The target was a two-component response regulator from Pseudomonadota, possibly a single domain of the full protein. Its site comprised one face of a helix near the N terminus, the neighbouring loops and the start of a later helix.

Target sequence: MNRIVFVEDDAEVGSLIAAYLAKHDIDVIVEPRGDRAEDLILTTQPDLVLLDIMLPGKDGMTICRDLRHRWQGPIVLLTSLDSDMNHILALEMGACDYILKTTPPAVLLARLRLHLRQSEQTQQAKSLQESALTPHKALRFGALTIESP

Starting sequence of the 67-residue minibinder: SRAERRLVRLSRARIARMSPEEYREYLAFKRRMRRENPGEPPDPDFDYGVLIEFLHQYRERKRREAQ

Predicted complex (target, then binder):
């Protein structure tokens, strides 16, 4: 079962979306605070981060930019019906998708499944490539793994 | 399923906590979504989706109004 960290400050909305995704076999951990999101993501190592842009304190665009330096999995942004500038900035900050909050949850689910599948395939290829290139040490930026046979 | 039972409970509880103004807006939104999707069969997933979409829009509007 895939695991997602969903950063959303409205606990009730967060719980509703988490329950919806769980009905469809996706385990969701909801983090209501932007300033705690990076530490939770690095500790949890989810398969995907779903990130509301409008958060109190540290906003989702800033989290996406900062997280990309420390974690390399897929980041999907949720946004209001706002300007094309937010869309361009989201992709430039390293998000793999940008989804409007008006998007039906069934469509959201389908897009999350696509990114989870692609990320899983990429991770399997990277693990195989690392084993072949550095069998006694794994040098990975963003998701540090230390190995000393 | 346990996940579906939880979703039902959470949905009903959230609707029950709506102010009269919020509830009127929710019903108007729900009617609009039903009208715009006339081929959609009655489906609990559609109704959960409508609630979630409404809450996203309502919350974002309130956030903008507070700014």
């Amino acid at each position: 079962m895939n695991r997602i960290v969903f950063v959303e400050d409205d606990a009730e909305v967060g719980s509703l979306i988490a329950a919806y995704l769980a009905k469809h076999d996706i385990d969701v951990i909801v983090e209501p605070r932007g300033d705690r999101a990076e530490d939770l993501i690095l500790t949890t190592q989810p398969d995907l981060v779903l990130l509301d842009i409008m958060l109190p304190g540290k906003d989702g665009m800033t989290i996406c930019r900062d997280l990309r330096h420390r974690w390399q999995g897929p980041i999907v942004l949720l946004t209001s019906l706002d300007s094309d500038m937010n869309h361009i900035l989201a992709l430039e900050m390293g998000a793999c998708d940008y989804i409007l909050k008006t998007t039906p949850p069934a469509v959201l689910l389908a897009r999350l499944r696509l990114h989870l599948r692609q990320s899983e395939q990429t991770q399997q290829a990277k693990s195989l490539q690392e084993s072949a290139l550095t069998p006694h040490k794994a040098l990975r930026f963003g998701a540090l793994t230390i190995e000393s046979p | 399923s346990r996940a579906e039972r939880r979703l039902v409970r959470l949905s009903r509880a959230r609707i029950a906590r709506m102010s009269p103004e919020e509830y009127r807006e929710y019903l108007a939104f729900k009617r609009r979504m039903r009208r715009e999707n006339p081929g959609e069969p009655p489906d609990p997933d559609f109704d959960y989706g409508v609630l979630i979409e409404f809450l996203h829009q309502y919350r974002e509007r309130k956030r903008r109004e507070a700014q």

All structures and binding outcomes described here were predicted by computation, and none was measured.

In the starting design, binder helix 1 lay along the target helix from Glu12 to Lys23. Binder helix 3 ran from target Lys23 and His24, across a nonpolar patch of Leu16, Ile17, Tyr20 and Pro105, to the loops bearing Asp10, Ser80 and Lys101. Each mutant was made from and compared with the parent sequence, meaning the best design up to that point.

The first mutant, E53Y+L55N, replaced binder Glu53, which rested against target Pro104 and Pro105, and Leu55, which grazed target Val13 and Leu16. It was expected to reduce affinity greatly. The binder could not be placed reliably, so no contacts were available to explain the loss.

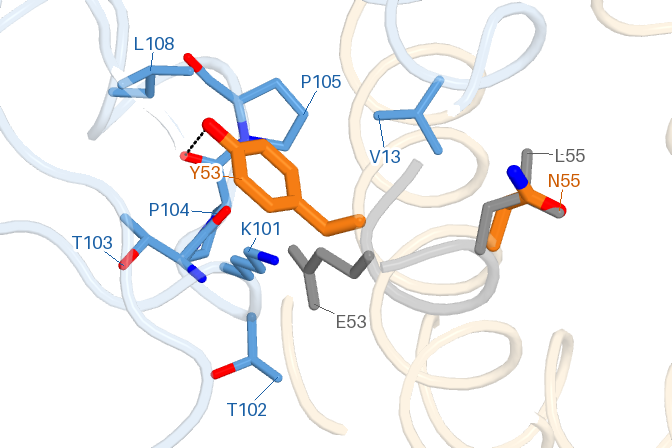
E53Y+L55N near target Val13, Pro104 and Pro105, with old side chains in gray, new ones in orange and target residues in blue. Throughout, dashed lines are the polar contacts of just the one model drawn; a bond that most other predictions lack is treated as absent in the text.

In S11E+R14H, binder Ser11 had only brushed target Leu16, whereas Arg14 had leaned on Leu16 and formed a salt bridge with target Glu12. A large reduction in affinity was expected here too, again without a dependable pose. Adding an acid and removing a positive charge near Glu12 may have caused repulsion.

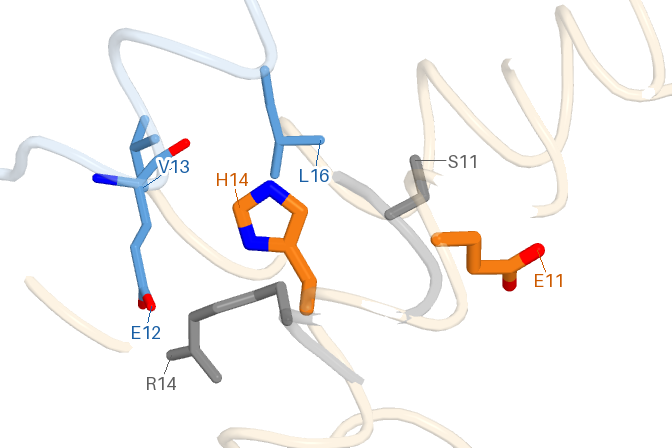
S11E+R14H laid onto the pose of the parent sequence, beside target Glu12, Val13 and Leu16.

E53D+Q57F shortened the binder acid next to target Pro104 and Pro105 and replaced Gln57, which lay against target Thr102. The pair was expected to reduce affinity. Its binding geometry was uncertain, and neither edit could be singled out.

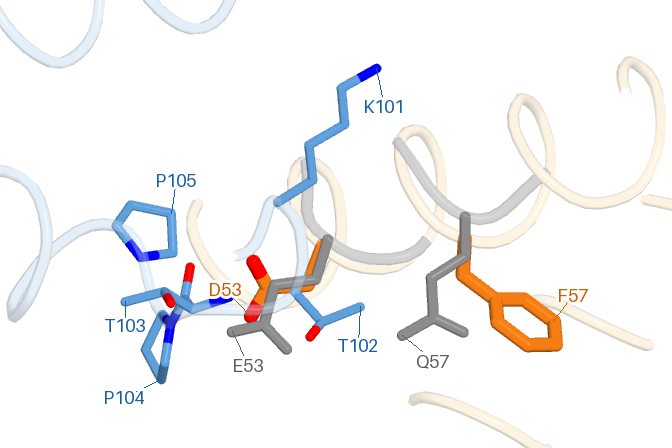
E53D+Q57F beside the target segment from Lys101 to Pro105.

L55I+R64N altered two marginal contacts, those of binder Leu55 with target Val13 and Leu16 and of binder Arg64 with target Ser80 and Leu81. Expected affinity was essentially unchanged, and the parent sequence was kept. Ile55 made the same light contacts and Asn64 made no lasting ones, suggesting that neither original side chain was specifically required.

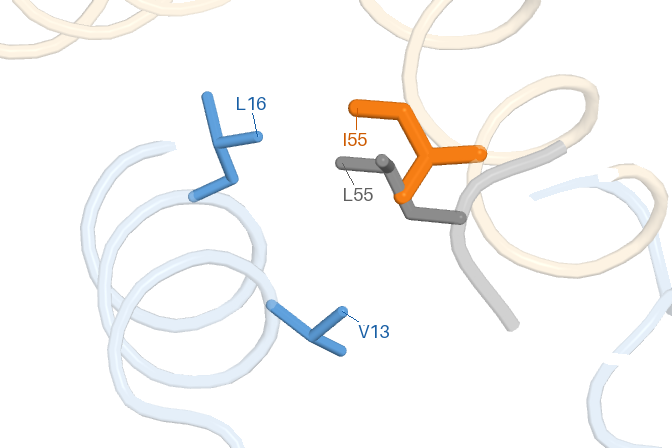
L55I next to target Val13 and Leu16.

E53D+R59Y again shortened binder Glu53 beside the target prolines, and also replaced Arg59, which touched target Asp10 but sat near the positive charge of target Lys101. This mutant was expected to reduce affinity. Asp53 only skimmed the prolines and Thr102, and Tyr59 found no steady partner, so lost contact at either position could have been responsible.

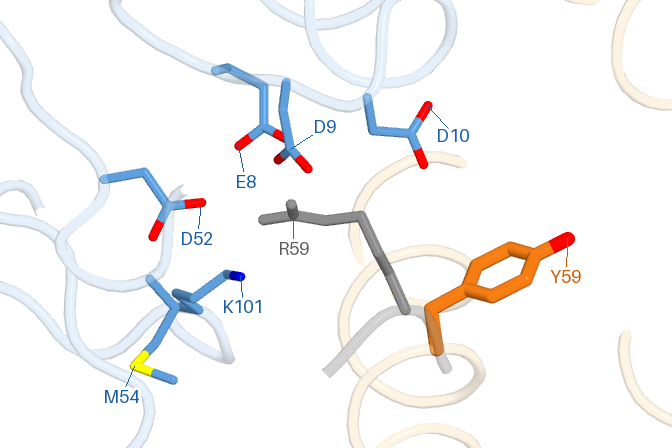
R59Y among target Glu8, Asp9, Asp10 and Lys101.

H56I+R59K exchanged the same arginine for lysine and replaced binder His56, which had packed against target Lys101. These edits were expected to enhance affinity greatly, and the mutant became the parent sequence. Ile56 contacted target Val13, Lys101 and Thr102. Lys59 formed salt bridges with target Asp10 and Glu12, lay against Val13 and avoided the close approach to Lys101, while binder Arg14 lost its packing on target Leu16. Better nonpolar packing and better charge pairing were both plausible causes, although their shares could not be separated.

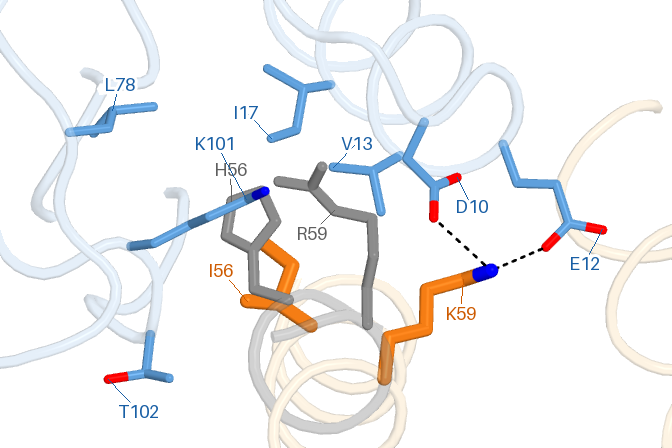
H56I+R59K with target Asp10, Glu12, Val13, Lys101 and Thr102.

L7K+R14H changed binder Leu7, which nestled against target Ala19, Tyr20 and Lys23, and Arg14, still paired with target Glu12. Affinity was expected to fall sharply. Lys7 lost the Ala19 and Tyr20 contacts and brought its charge close to Lys23, while His14 kept only a hydrogen bond to Glu12. Trading nonpolar packing for repulsion probably contributed to the loss.

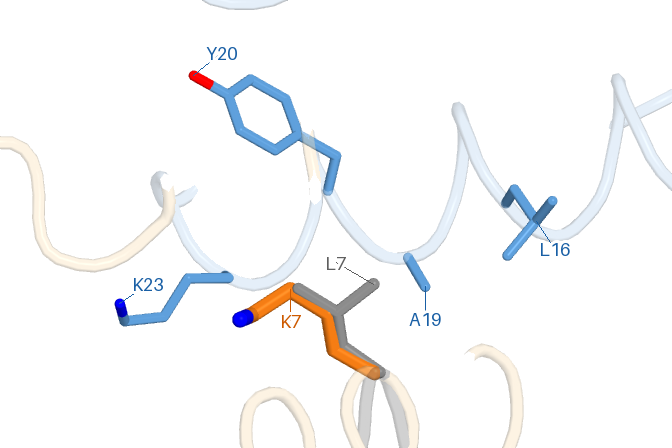
L7K facing target Leu16, Ala19, Tyr20 and Lys23.

I56Q+K59R replaced binder Ile56, seated among target Val13, Lys101 and Thr102, and Lys59, which bridged target Asp10 and Glu12. The expected result was reduced affinity. Gln56 hydrogen-bonded to the Lys101 backbone but gave up Val13 and Thr102. Arg59 paired with target Glu8 and Asp10, leaving Glu12 and again approaching Lys101. The new polar contacts apparently did not offset the lost packing and renewed repulsion.

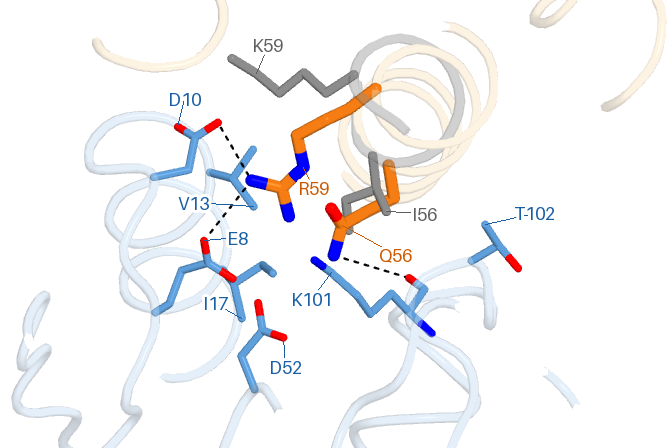
I56Q+K59R with target Glu8, Asp10, Val13, Lys101 and Thr102.

L7A+Q57I trimmed the binder leucine that covered target Ala19, Tyr20 and Lys23 and replaced the glutamine beside target Thr102. It was expected to reduce affinity. Ile57 still met Thr102, but Ala7 scarcely reached the target, and binder Glu60 lost a hydrogen bond to target Ser80. Together with the Lys7 mutant, this suggested a need for nonpolar bulk at position 7.

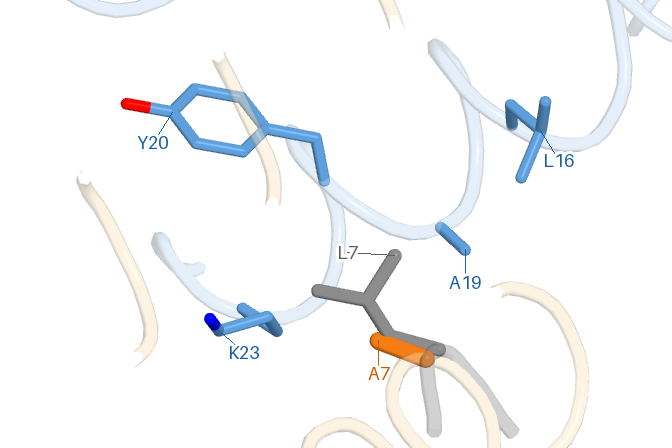
L7A opposite target Leu16, Ala19, Tyr20 and Lys23.

D45E+K59R lengthened binder Asp45, which formed a salt bridge with target Lys23 and a hydrogen bond with His24, and replaced the lysine bridging target Asp10 and Glu12. A large reduction in affinity was expected. Glu45 kept both interactions and added a hydrogen bond to target Tyr20, whereas Arg59 again left Glu12 and sat near Lys101. The arginine was a likely contributor, but the contacts did not explain the size of the loss.

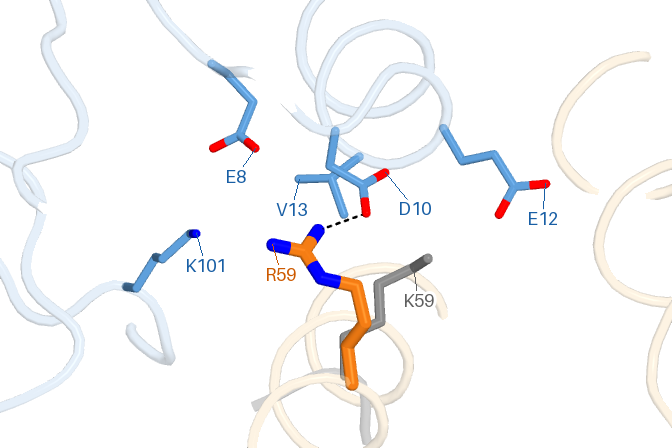
K59R among target Glu8, Asp10, Glu12, Val13 and Lys101.

I56Q+E60V changed the binder isoleucine contacting target Val13, Lys101 and Thr102, along with Glu60, the hydrogen-bond partner of target Ser80. This combination was expected to reduce affinity. Both new side chains packed only against Lys101. Binder Lys59, although unedited, lost its Glu12 salt bridge and Val13 contact and came near Lys101, which suggested that its neighbours helped to position it.

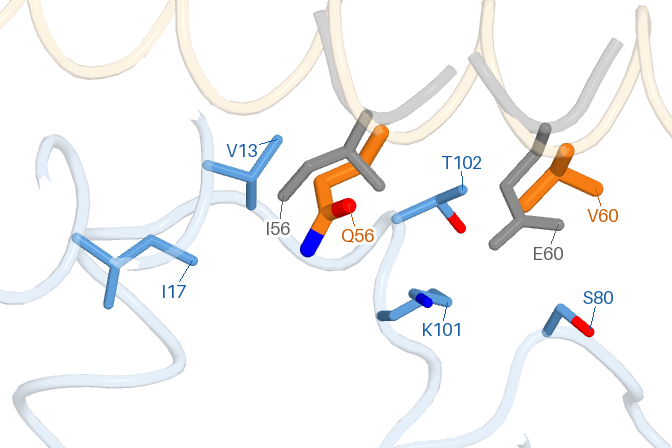
I56Q+E60V near target Val13, Ser80, Lys101 and Thr102.

In R14K+D45F, binder Arg14 had paired with target Glu12, and Asp45 with target Lys23 and His24. The edits were expected to reduce affinity severely. Lys14 preserved its salt bridge, but Phe45 merely rested on Lys23. The likelier cause was therefore position 45, where a phenyl ring could supply neither the charge nor the hydrogen bond of a carboxylate.

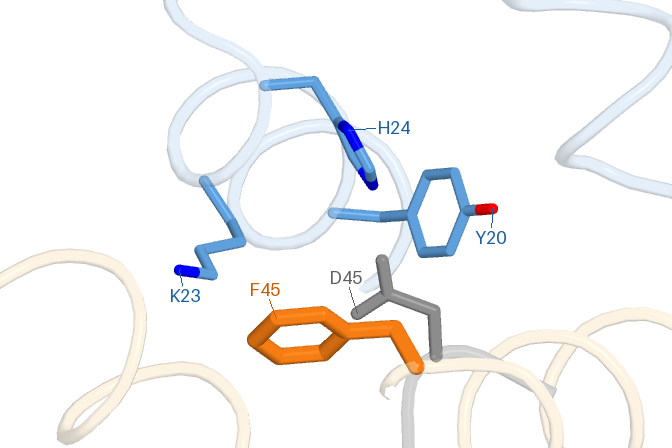
D45F beside target Tyr20, Lys23 and His24.

R6Y+G49W put aromatic rings at two lightly engaged binder positions, Arg6 near target Ser15 and Ala19 and Gly49 near target Tyr20 and Pro105. Reduced affinity was expected. Tyr6 hardly met the target, while Trp49 packed against target Ile17, Tyr20, Pro105 and Leu108. However, binder Ala3, Leu10 and Ile52 lost contact with target Ala22, Ser15 and Tyr20, respectively, so the bulky indole may have displaced existing packing.

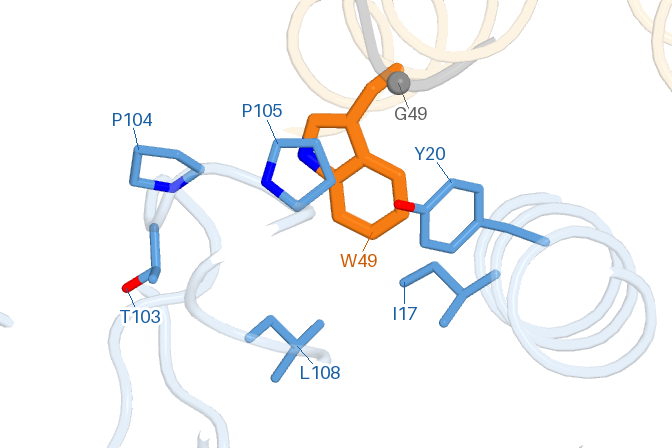
G49W with target Ile17, Tyr20, Pro105 and Leu108.

S11I+R14A replaced binder Ser11, at the edge of target Leu16, and removed the Arg14 salt bridge to target Glu12. This mutant was expected to enhance affinity and was carried forward as the parent sequence. Ile11 and Ala14 only grazed Leu16 and Glu12, so direct contacts did not explain the gain. Elsewhere, binder Asp45 gained packing and a hydrogen bond with target Tyr20, and Tyr48 met target Lys23. The binder may have settled differently, with Arg14 dispensable because binder Arg17 and Lys59 also paired with Glu12.

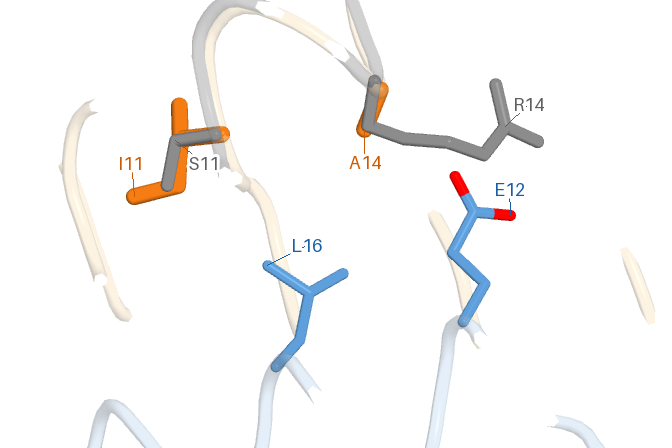
S11I+R14A next to target Glu12 and Leu16.

D45F+E60V removed two binder acids: Asp45, now engaged with target Tyr20, Lys23 and His24, and Glu60, hydrogen-bonded to target Ser80. It was expected to reduce affinity. Phe45 touched only Lys23, Val60 lay against Ser80 and Thr102, and binder Tyr48 lost its Lys23 contact. Nonpolar packing seemed a poor substitute for the polar bonds.

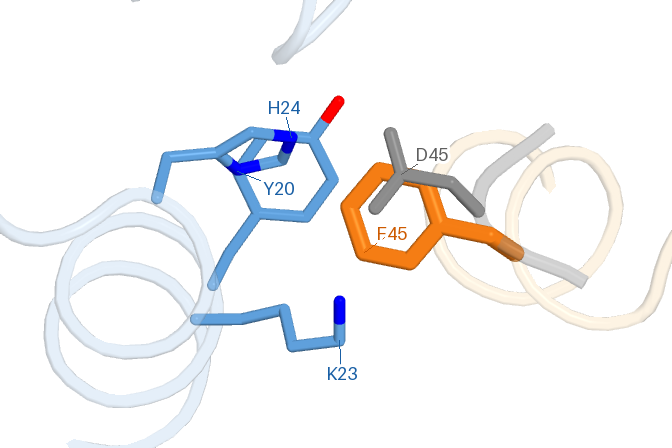
D45F facing target Tyr20, Lys23 and His24.

G49A+E53T added a methyl group to binder Gly49, close to target Tyr20 and Pro105, and replaced Glu53, which contacted target Pro104. No appreciable change in affinity was expected, and the edits were not retained. Ala49 reached Pro105 and Thr53 kept the Pro104 contact, suggesting room for a small residue at 49 and no strict need for charge at 53.

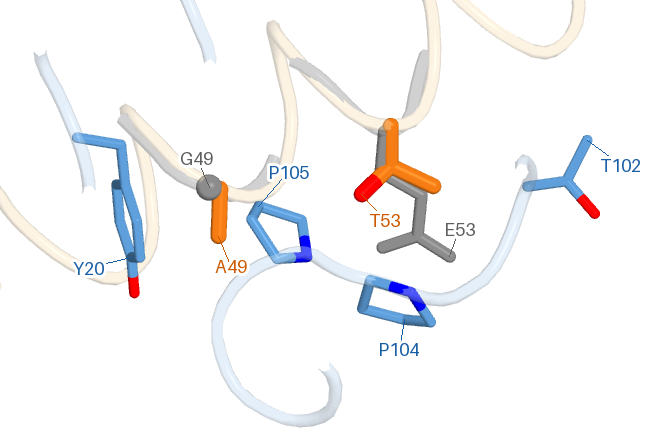
G49A+E53T near target Tyr20, Thr102, Pro104 and Pro105.

The best design overall carried S11I+R14A+H56I+R59K. Its interface was predicted with confidence, and its expected affinity was far higher than that of the starting design.

Final sequence: SRAERRLVRLIRAAIARMSPEEYREYLAFKRRMRRENPGEPPDPDFDYGVLIEFLIQYKERKRREAQ

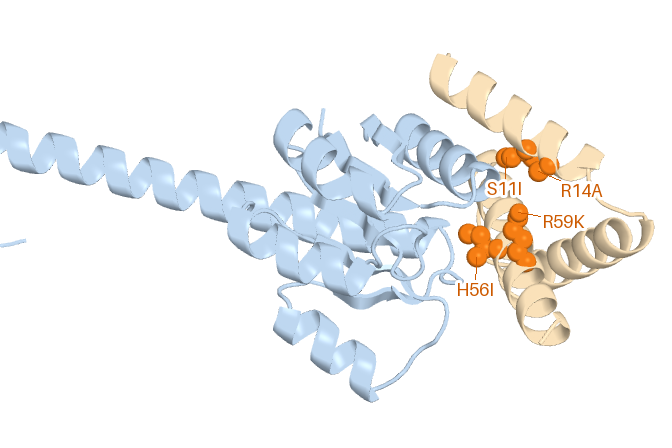
The whole final complex, with the target in pale blue, the binder in pale orange and the side chains changed by S11I+R14A+H56I+R59K as orange spheres.

Because all edits came in pairs, preferences at single positions remained inferences. The predictions favored a nonpolar centre, with binder Leu7, Leu10 and Ile52 covering target Leu16, Ala19, Tyr20 and Pro105, and Ile56 fitting against target Val13, Lys101 and Thr102. Around it they favored matched polar groups: Asp45 for target Tyr20, Lys23 and His24, Lys59 for target Asp10 and Glu12, and Glu60 for target Ser80. Isoleucine at 11 with alanine at 14 was preferred to the original pair, with Arg17 still bridging to target Glu12.

The predictions disfavored designs with a charged or very small residue at binder position 7, phenylalanine at 45, tryptophan at 49, glutamine at 56, or aspartate or tyrosine at 53. They also argued against placing positive charge beside target Lys23 or Lys101, as Lys7 and Arg59 did.